# Side-chain replacements in a nanobody against a bacterial HTH cro/C1-type domain protein

The starting design was a nanobody (VHH) that sat with its CDRs and part of its framework against the helices and loops of a bacterial HTH cro/C1-type domain-containing protein. All structures and binding effects described here were predicted by computer, not measured.

Target sequence: MKIERDERRFDFHDIGLAIKRAREAAGMTQEQLAYIVDRAPRTIMYNENDGQHPSFNTFYQMVTMFDISVDQYFYPSKNKGSECRKRIDAMLNALDEKELKIVEATIQAMKAAKETEDA

Starting nanobody: QVQLQESGGGLVQPGGSLRLSCAASGFTIGDHSMSWVRQAPGEGREWVSTINGYVGTTYYADSVKGRFTIARDNVKNTLYLLMDSLKSDDTAVYYCARADYNYPPSFYWGQGTQVTVSS

Co-folded model of the target and the binder:
Amino acid sequence: MKIERDERRFDFHDIGLAIKRAREAAGMTQEQLAYIVDRAPRTIMYNENDGQHPSFNTFYQMVTMFDISVDQYFYPSKNKGSECRKRIDAMLNALDEKELKIVEATIQAMKAAKETEDA
Amino acid sequence: QVQLQESGGGLVQPGGSLRLSCAASGFTIGDHSMSWVRQAPGEGREWVSTINGYVGTTYYADSVKGRFTIARDNVKNTLYLLMDSLKSDDTAVYYCARADYNYPPSFYWGQGTQVTVSS
């Protein structure tokens, strides 16, 4: 009996490009980002352009600095919101706790109505 | 739906002070990294400052460190840049910016507010 290794390697090219685009949108140079995360500018260049993996702490600093969600890069098939869903997510972010409870109750009522339609 | 609107720019003498404001709508400002970026005529965009959406860590370009302060007011959903000891080199249009999470990443900007430092 043999046990197979997990031989998957994460492809950093897309999230590296997301970091690059966020940095450029902020008007920040690679030298400035490198200074902030305590790395050489060439290291940032390789992370951004060549898909080279940063250390975990550097990765954490860069993605949290620019609000880059890692979920869409680790779980691309799970990250499939329609445009309607994306609009609803944004609306929910603007609601206070009372308003969120009203939305929750509405959703629960919709689910209850759906469940009474059994075949 | 995300909208950013800068204000508070104007004409000021060297050594003067200004407070820039960026009113945000369509999202909660405290949940996102926000940046101030400036652009002088005929030049590229220059990063000024970032406040991180995670715990509110602040970052400053060397050219403004000690003179400018980035801050946010989550009740008013407004980002600020407090500028002291202004110099002629600070003359630029100032923009606030937020990165969009969605793939492919895109970025939201305001219309900008003009700051002019001259004697």

Numbering is sequential along each chain and follows no antibody scheme.

Framework Trp47 lay across target Ala26, Gly27, Met28, Gln32 and Ile36, with a backbone hydrogen bond to that glycine. Nearby, binder Val37 and Trp109 met target Ala26 and Ala25, respectively. Ser33 in CDR1 and Asn52 in CDR2 hydrogen-bonded to the target backbone at Met65 and Thr64, while binder Tyr59 covered target Ile36 and Met65. In CDR3, Tyr101 reached target Asp67 and Gln72, and the loop's Pro105 and Phe107 rested along the target helix between Ala18 and Ala25.

1. Tyr59Arg/Phe107Tyr came out behind the starting design in the prediction. The mutant had no reliable pose, so its contacts could not be read. Arginine put a charge where tyrosine had covered the hydrophobic target residues Ile36 and Met65, which is a plausible cost, although this pair alone could not separate the two replacements.

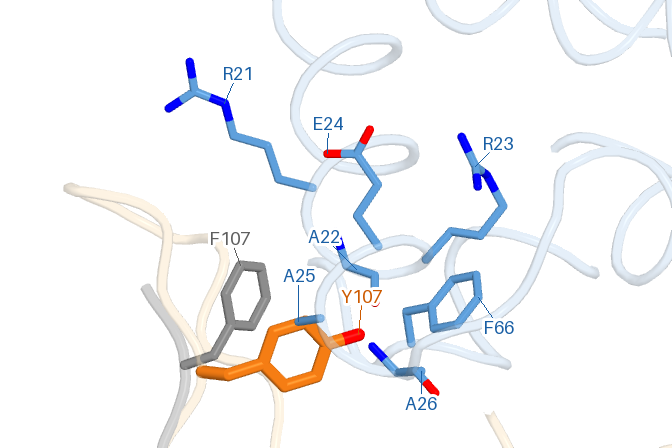
Phe107Tyr on the earlier pose beside target Arg21 to Ala26 and Phe66, with the old side chain gray, the new one orange and target residues blue. Here and below, any dashes link polar atoms that lie close in one sampled model; some don't hold up in repeat predictions, and the text doesn't count them.

2. Asn102Tyr/Phe107Tyr was expected to help greatly and became the working design. Binder Asn102 had only grazed target Gln72, whereas tyrosine reached target Asp89, Ala90 and Asn93 and hydrogen-bonded to the last. Binder Tyr107 kept a ring against the target's alanines and added a hydrogen bond to the backbone of target Ala22, which a phenylalanine side chain cannot make. Both tyrosines combined packing with a polar contact, so either could have contributed.

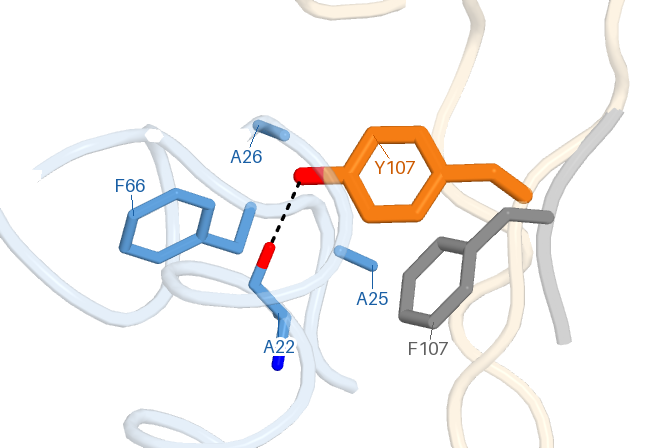
Phe107Tyr among target Ala22, Ala25, Ala26 and Phe66.

3. With Ser33Arg/Tyr107Leu, the nanobody fell far behind in the prediction. No dependable pose emerged. Binder Ser33 had been tucked against the target backbone, hydrogen-bonding at Thr64 and Met65, where arginine was probably too long to fit. Leucine also lacked the hydroxyl needed to bond with target Ala22.

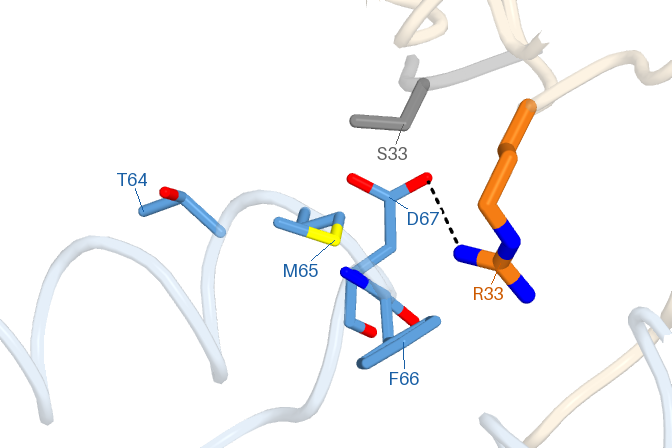
Ser33Arg beside target Thr64, Met65, Phe66 and Asp67.

4. Tyr59Phe/Ala99Leu was expected to hurt. Both positions kept their partners, phenylalanine lying on target Ile36 and Met65 and leucine on target Phe66. However, framework Arg45 lost its hydrogen bond and packing with target Ala25, and framework Trp47 lost a backbone bond to target Ala26. Extra bulk at the base of CDR3 may have nudged the framework away, though the missing tyrosine hydroxyl could also have mattered.

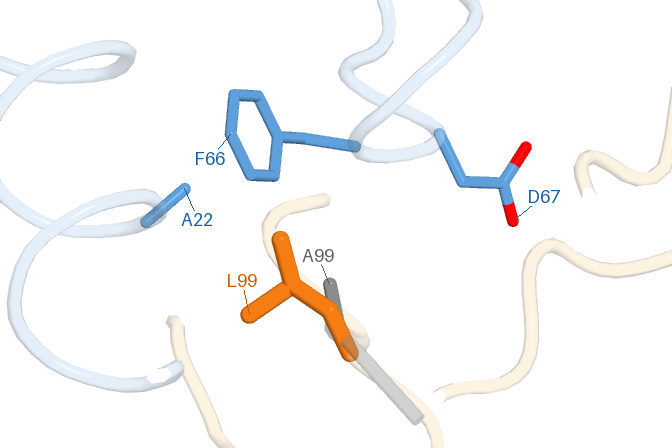
Ala99Leu near target Ala22, Phe66 and Asp67.

5. The prediction put His32Gly/Tyr102Asn/Tyr107Met behind the working design. In CDR1, glycine gave up the histidine's hydrogen bond to target Asp67. In CDR3, Asn102 found no stable partner, and Met107 kept contact with target Ala25 but lost the bond to target Ala22. The pose shifted as well, so the loss could not be assigned to one replacement.

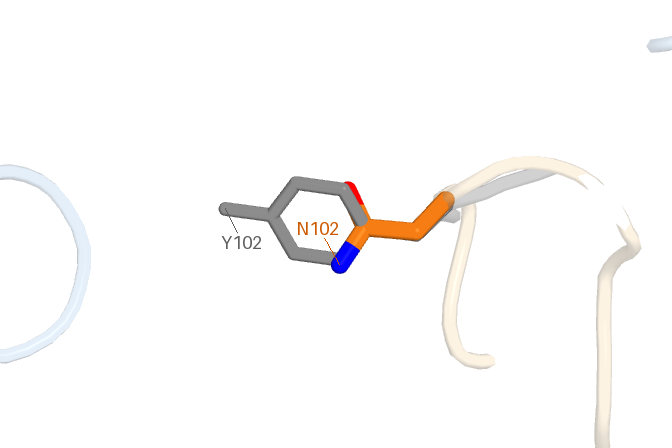
Tyr102Asn, with no target residue near enough to be drawn.

6. Ser33Asp/Tyr59Phe was expected to hurt badly. The mutant could not be placed with confidence. Aspartate is small, but it normally cannot donate a hydrogen bond as serine does, and its charge would have faced the target's backbone carbonyls and Asp67. That made it the likelier culprit, since binder Phe59 had preserved its packing in mutant 4.

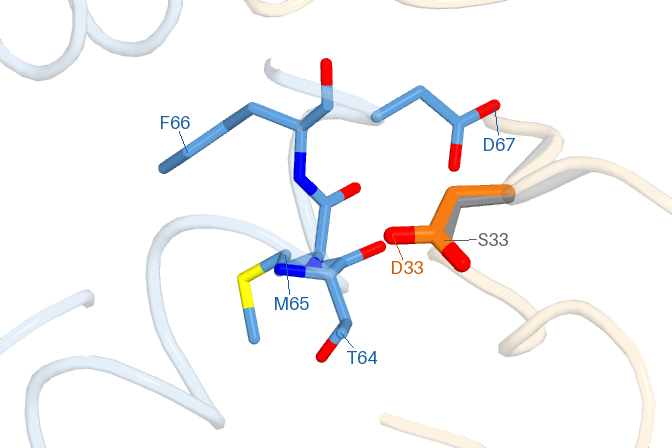
Ser33Asp on the earlier pose, next to target Thr64 through Asp67.

7. His32Arg/Tyr59Val/Pro105Ile came out about level in the prediction and was not kept. Arginine formed a salt bridge with target Asp67, valine still met target Ile36 and Met65, and isoleucine leaned on target Arg21. CDR3 gained hydrogen bonds to target Glu83, Lys86 and Asp89, perhaps offset by contacts lost at target Ala26 and Phe66. Binder position 59 apparently did not require a ring in this combination.

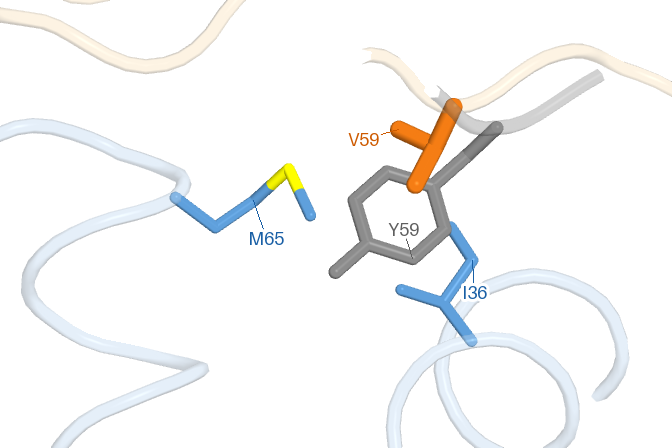
Tyr59Val opposite target Ile36 and Met65.

8. Ser33Ile/Tyr59Ser landed far behind in the prediction. Its pose was too uncertain to interpret, but the old contacts suggested two problems. Isoleucine brought a branched, nonpolar group to a site that had hydrogen-bonded to the target backbone, and serine offered little surface to cover target Ile36 and Met65.

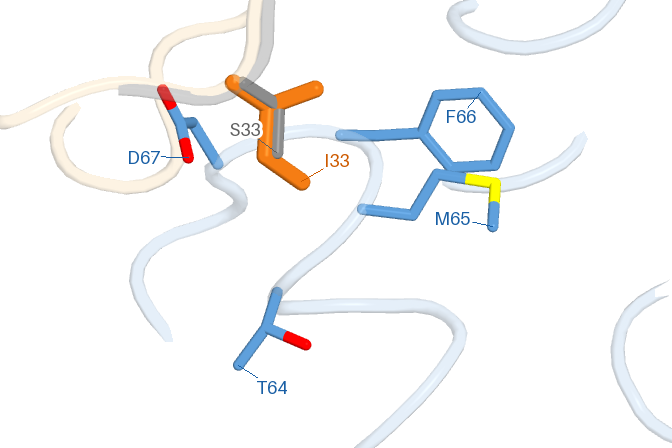
Ser33Ile on the earlier pose, facing target Thr64 through Asp67.

9. Tyr59Ile/Ala99Val/Tyr107Leu was expected to hurt a great deal. Again there was no trustworthy pose. All three new side chains were hydrophobic and replaced residues facing hydrophobic target surface, so matching polarity was evidently not enough. Valine may have crowded target Phe66, while leucine could not reproduce the tyrosine's bond to target Ala22.

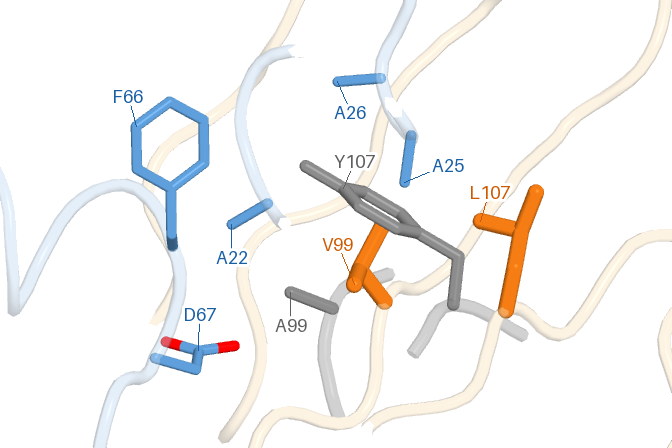
Tyr107Leu and Ala99Val with target Ala22, Ala25, Ala26, Phe66 and Asp67.

10. For Tyr59Glu/Tyr102Asn, the predicted result was far behind the working design. Glutamate stayed against target Ile36 but lost target Met65, leaving a charge beside a nonpolar patch. Asparagine surrendered the tyrosine's contacts with target Asp89, Ala90 and Asn93. Two separate parts of the interface were probably weakened at once.

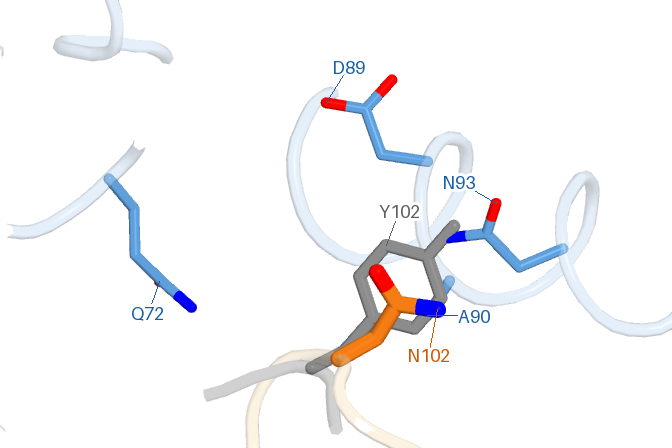
Tyr102Asn shown with target Gln72, Asp89, Ala90 and Asn93.

11. Ser33Thr/Tyr102Thr was expected to hurt. Binder Thr33 retained a hydroxyl and the bond to target Thr64, but the bonds to target Met65 and Asp67 disappeared, possibly because of the added methyl group. Binder Thr102, much shorter than tyrosine, made no lasting contact. Either change could have accounted for the loss.

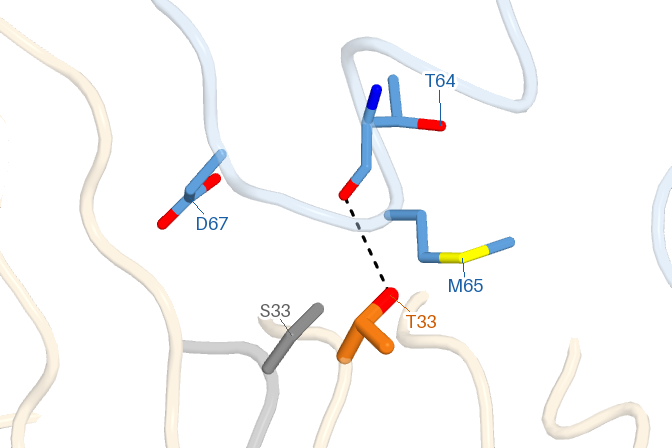
Ser33Thr alongside target Thr64, Met65 and Asp67.

12. Tyr103Asn/Pro105Gly came out ahead in the prediction and was carried forward as the working design. The new residues' own contacts did not explain this: asparagine lost the tyrosine's packing on target Gln72, and glycine only brushed the target helix. Between them, however, binder Pro104 gained contact with target Ile68 and a hydrogen bond from its backbone to target Arg21. Exchanging a rigid proline for glycine may have let CDR3 settle more comfortably.

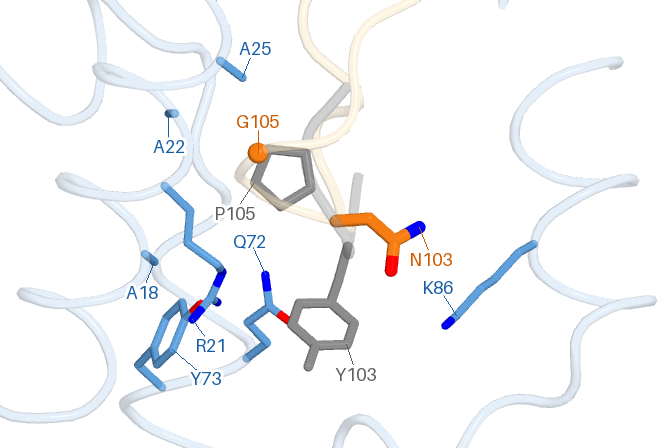
Tyr103Asn and Pro105Gly near target Ala18, Arg21, Ala22, Ala25, Gln72, Tyr73 and Lys86.

13. Ser33Asn/Tyr102Phe made little predicted difference, and the working design stayed. Asparagine, also a compact hydrogen-bond donor, preserved the bonds to the target backbone at Thr64 and Met65, although binder His32 lost its bond to target Asp67. Binder Tyr102 by now lay on target Ser69, its backbone bonded to target Gln72. Phenylalanine did the same, suggesting that the hydroxyl was dispensable in this arrangement.

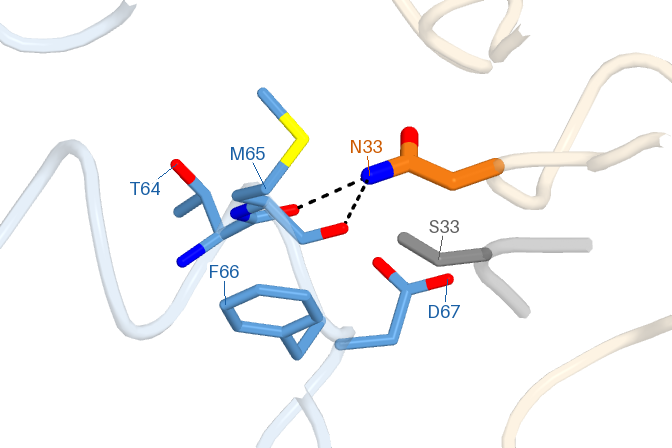
Ser33Asn against target Thr64, Met65, Phe66 and Asp67.

14. The prediction left Thr50Ile/Tyr59Asn/Tyr107Met roughly even with the working design, so it was not adopted. In CDR2, Asn59 let go of target Met65 while the isoleucine moved into contact with it, a possible compensation. Methionine lay on target Ala25 and Ala26 without the tyrosine's bond to target Ala22, so that bond did not seem essential here.

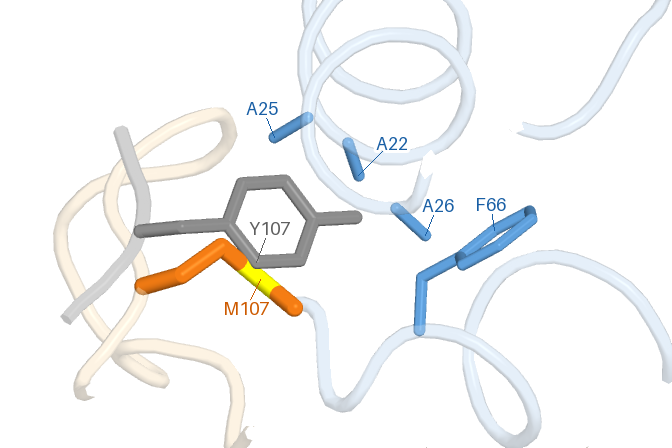
Tyr107Met beside target Ala22, Ala25, Ala26 and Phe66.

15. Ser33Ala/Ala99Val/Gly105Trp was expected to hurt. Alanine touched target Phe66 but lost the serine's hydrogen bonds. Valine met target Ala22 and tryptophan met target Arg21, yet the pose moved, and binder His32, Arg45 and Pro104 all lost hydrogen bonds to the target. The added packing apparently did not repay the polar contacts given up.

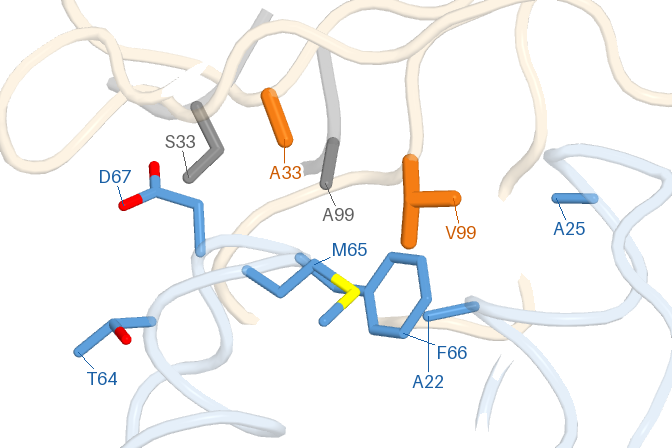
Ser33Ala and Ala99Val with target Ala22, Ala25 and Thr64 through Asp67.

16. His32Asn/Tyr101Thr was expected neither to help nor to hurt, and was set aside. Asparagine lost the histidine's bond to target Asp67, while threonine gained one to that residue's backbone. The main-chain bond between binder position 101 and target Ser69 survived, which may explain why the large ring could be spared.

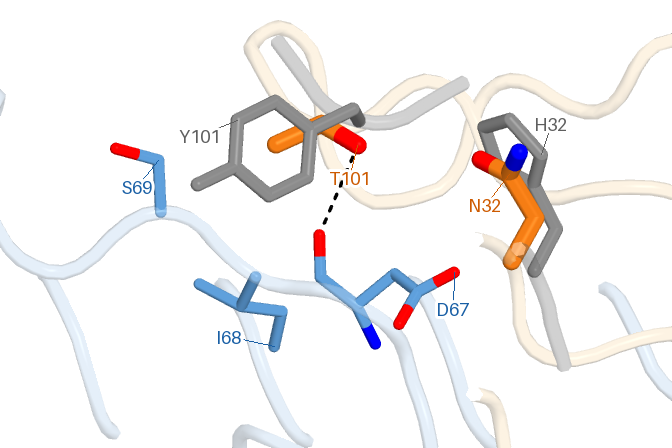
Tyr101Thr and His32Asn around target Asp67, Ile68 and Ser69.

17. Pro104Ile/Gly105Tyr came out far behind in the prediction. Isoleucine kept contact with target Ala18 but lost the proline's packing on target Ile68 and its backbone bond to target Arg21. Tyrosine, for all its size, scarcely reached that arginine, and binder Tyr102 lost its bond to target Gln72. The proline and glycine had probably supported a loop shape that these larger residues disturbed.

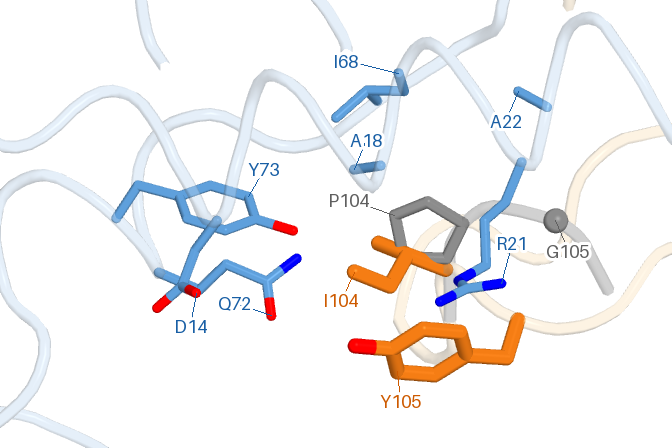
Pro104Ile and Gly105Tyr among target residues including Ala18, Arg21, Ile68 and Gln72.

18. His32Arg/Tyr101Arg/Asn103Arg was expected to help and became the working design. Binder Arg32 and Arg101 both formed salt bridges with target Asp67, and the main-chain bond to target Ser69 held. Binder Arg103 only skimmed target Ala90. Pairing positive charge with the aspartate is the likeliest explanation, but no replacement was isolated, and His32Arg had also appeared in the level mutant 7.

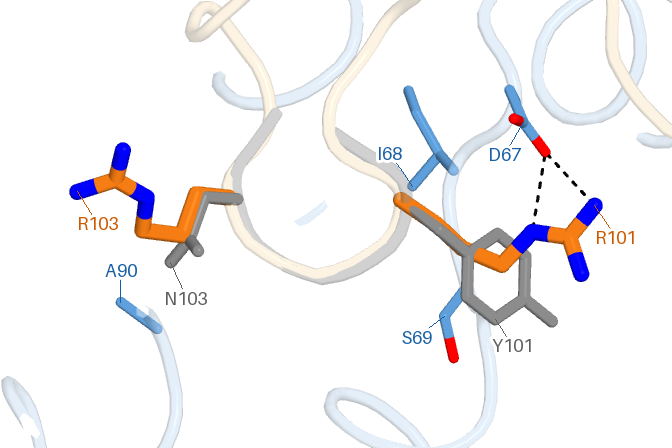
Tyr101Arg and Asn103Arg with target Asp67, Ile68, Ser69 and Ala90.

The best design overall was mutant 18, which also carried the changes retained from mutants 2 and 12. Relative to the start it was His32Arg/Tyr101Arg/Asn102Tyr/Tyr103Arg/Pro105Gly/Phe107Tyr, and it came out far ahead in the prediction, with a confidently modelled interface.

Final nanobody: QVQLQESGGGLVQPGGSLRLSCAASGFTIGDRSMSWVRQAPGEGREWVSTINGYVGTTYYADSVKGRFTIARDNVKNTLYLLMDSLKSDDTAVYYCARADRYRPGSYYWGQGTQVTVSS

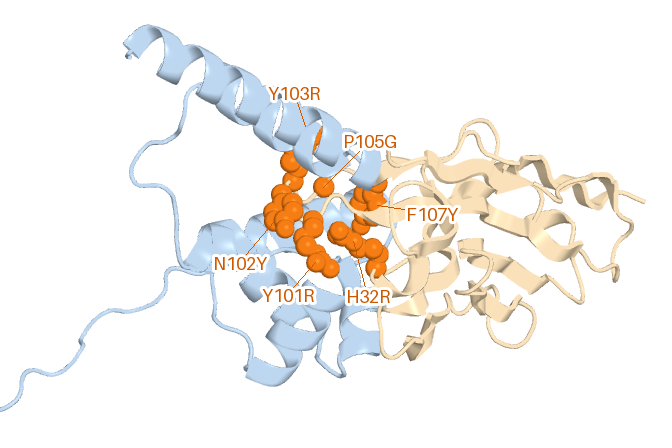
The whole final complex, with the target pale blue, the binder pale orange and side chains that differ from the start as orange spheres.

Against this target, the predictions favored a framework seated on the surface around target Ala25 to Met28, using binder Val37, Arg45 and Trp47, none of which was varied. Along the target stretch from Thr64 to Ser69, they favored a small, unbranched serine or a compact asparagine donating hydrogen bonds from binder position 33, together with arginines at binder positions 32 and 101 facing target Asp67.

In CDR3, the preferred pattern was alanine at 99, an aromatic ring at 102, proline and glycine at 104 and 105, and tyrosine at 107 against the target's alanine-rich helix. Tyrosine at binder position 59 suited target Ile36 and Met65, although valine and asparagine were each tolerated in one combination.

The predictions argued against charged or beta-branched residues at binder position 33, charge at 59, extra bulk at 99, short polar residues at 102, large aromatics at 105 and leucine at 107. Because every mutant combined replacements, these preferences remain inferences from the series as a whole.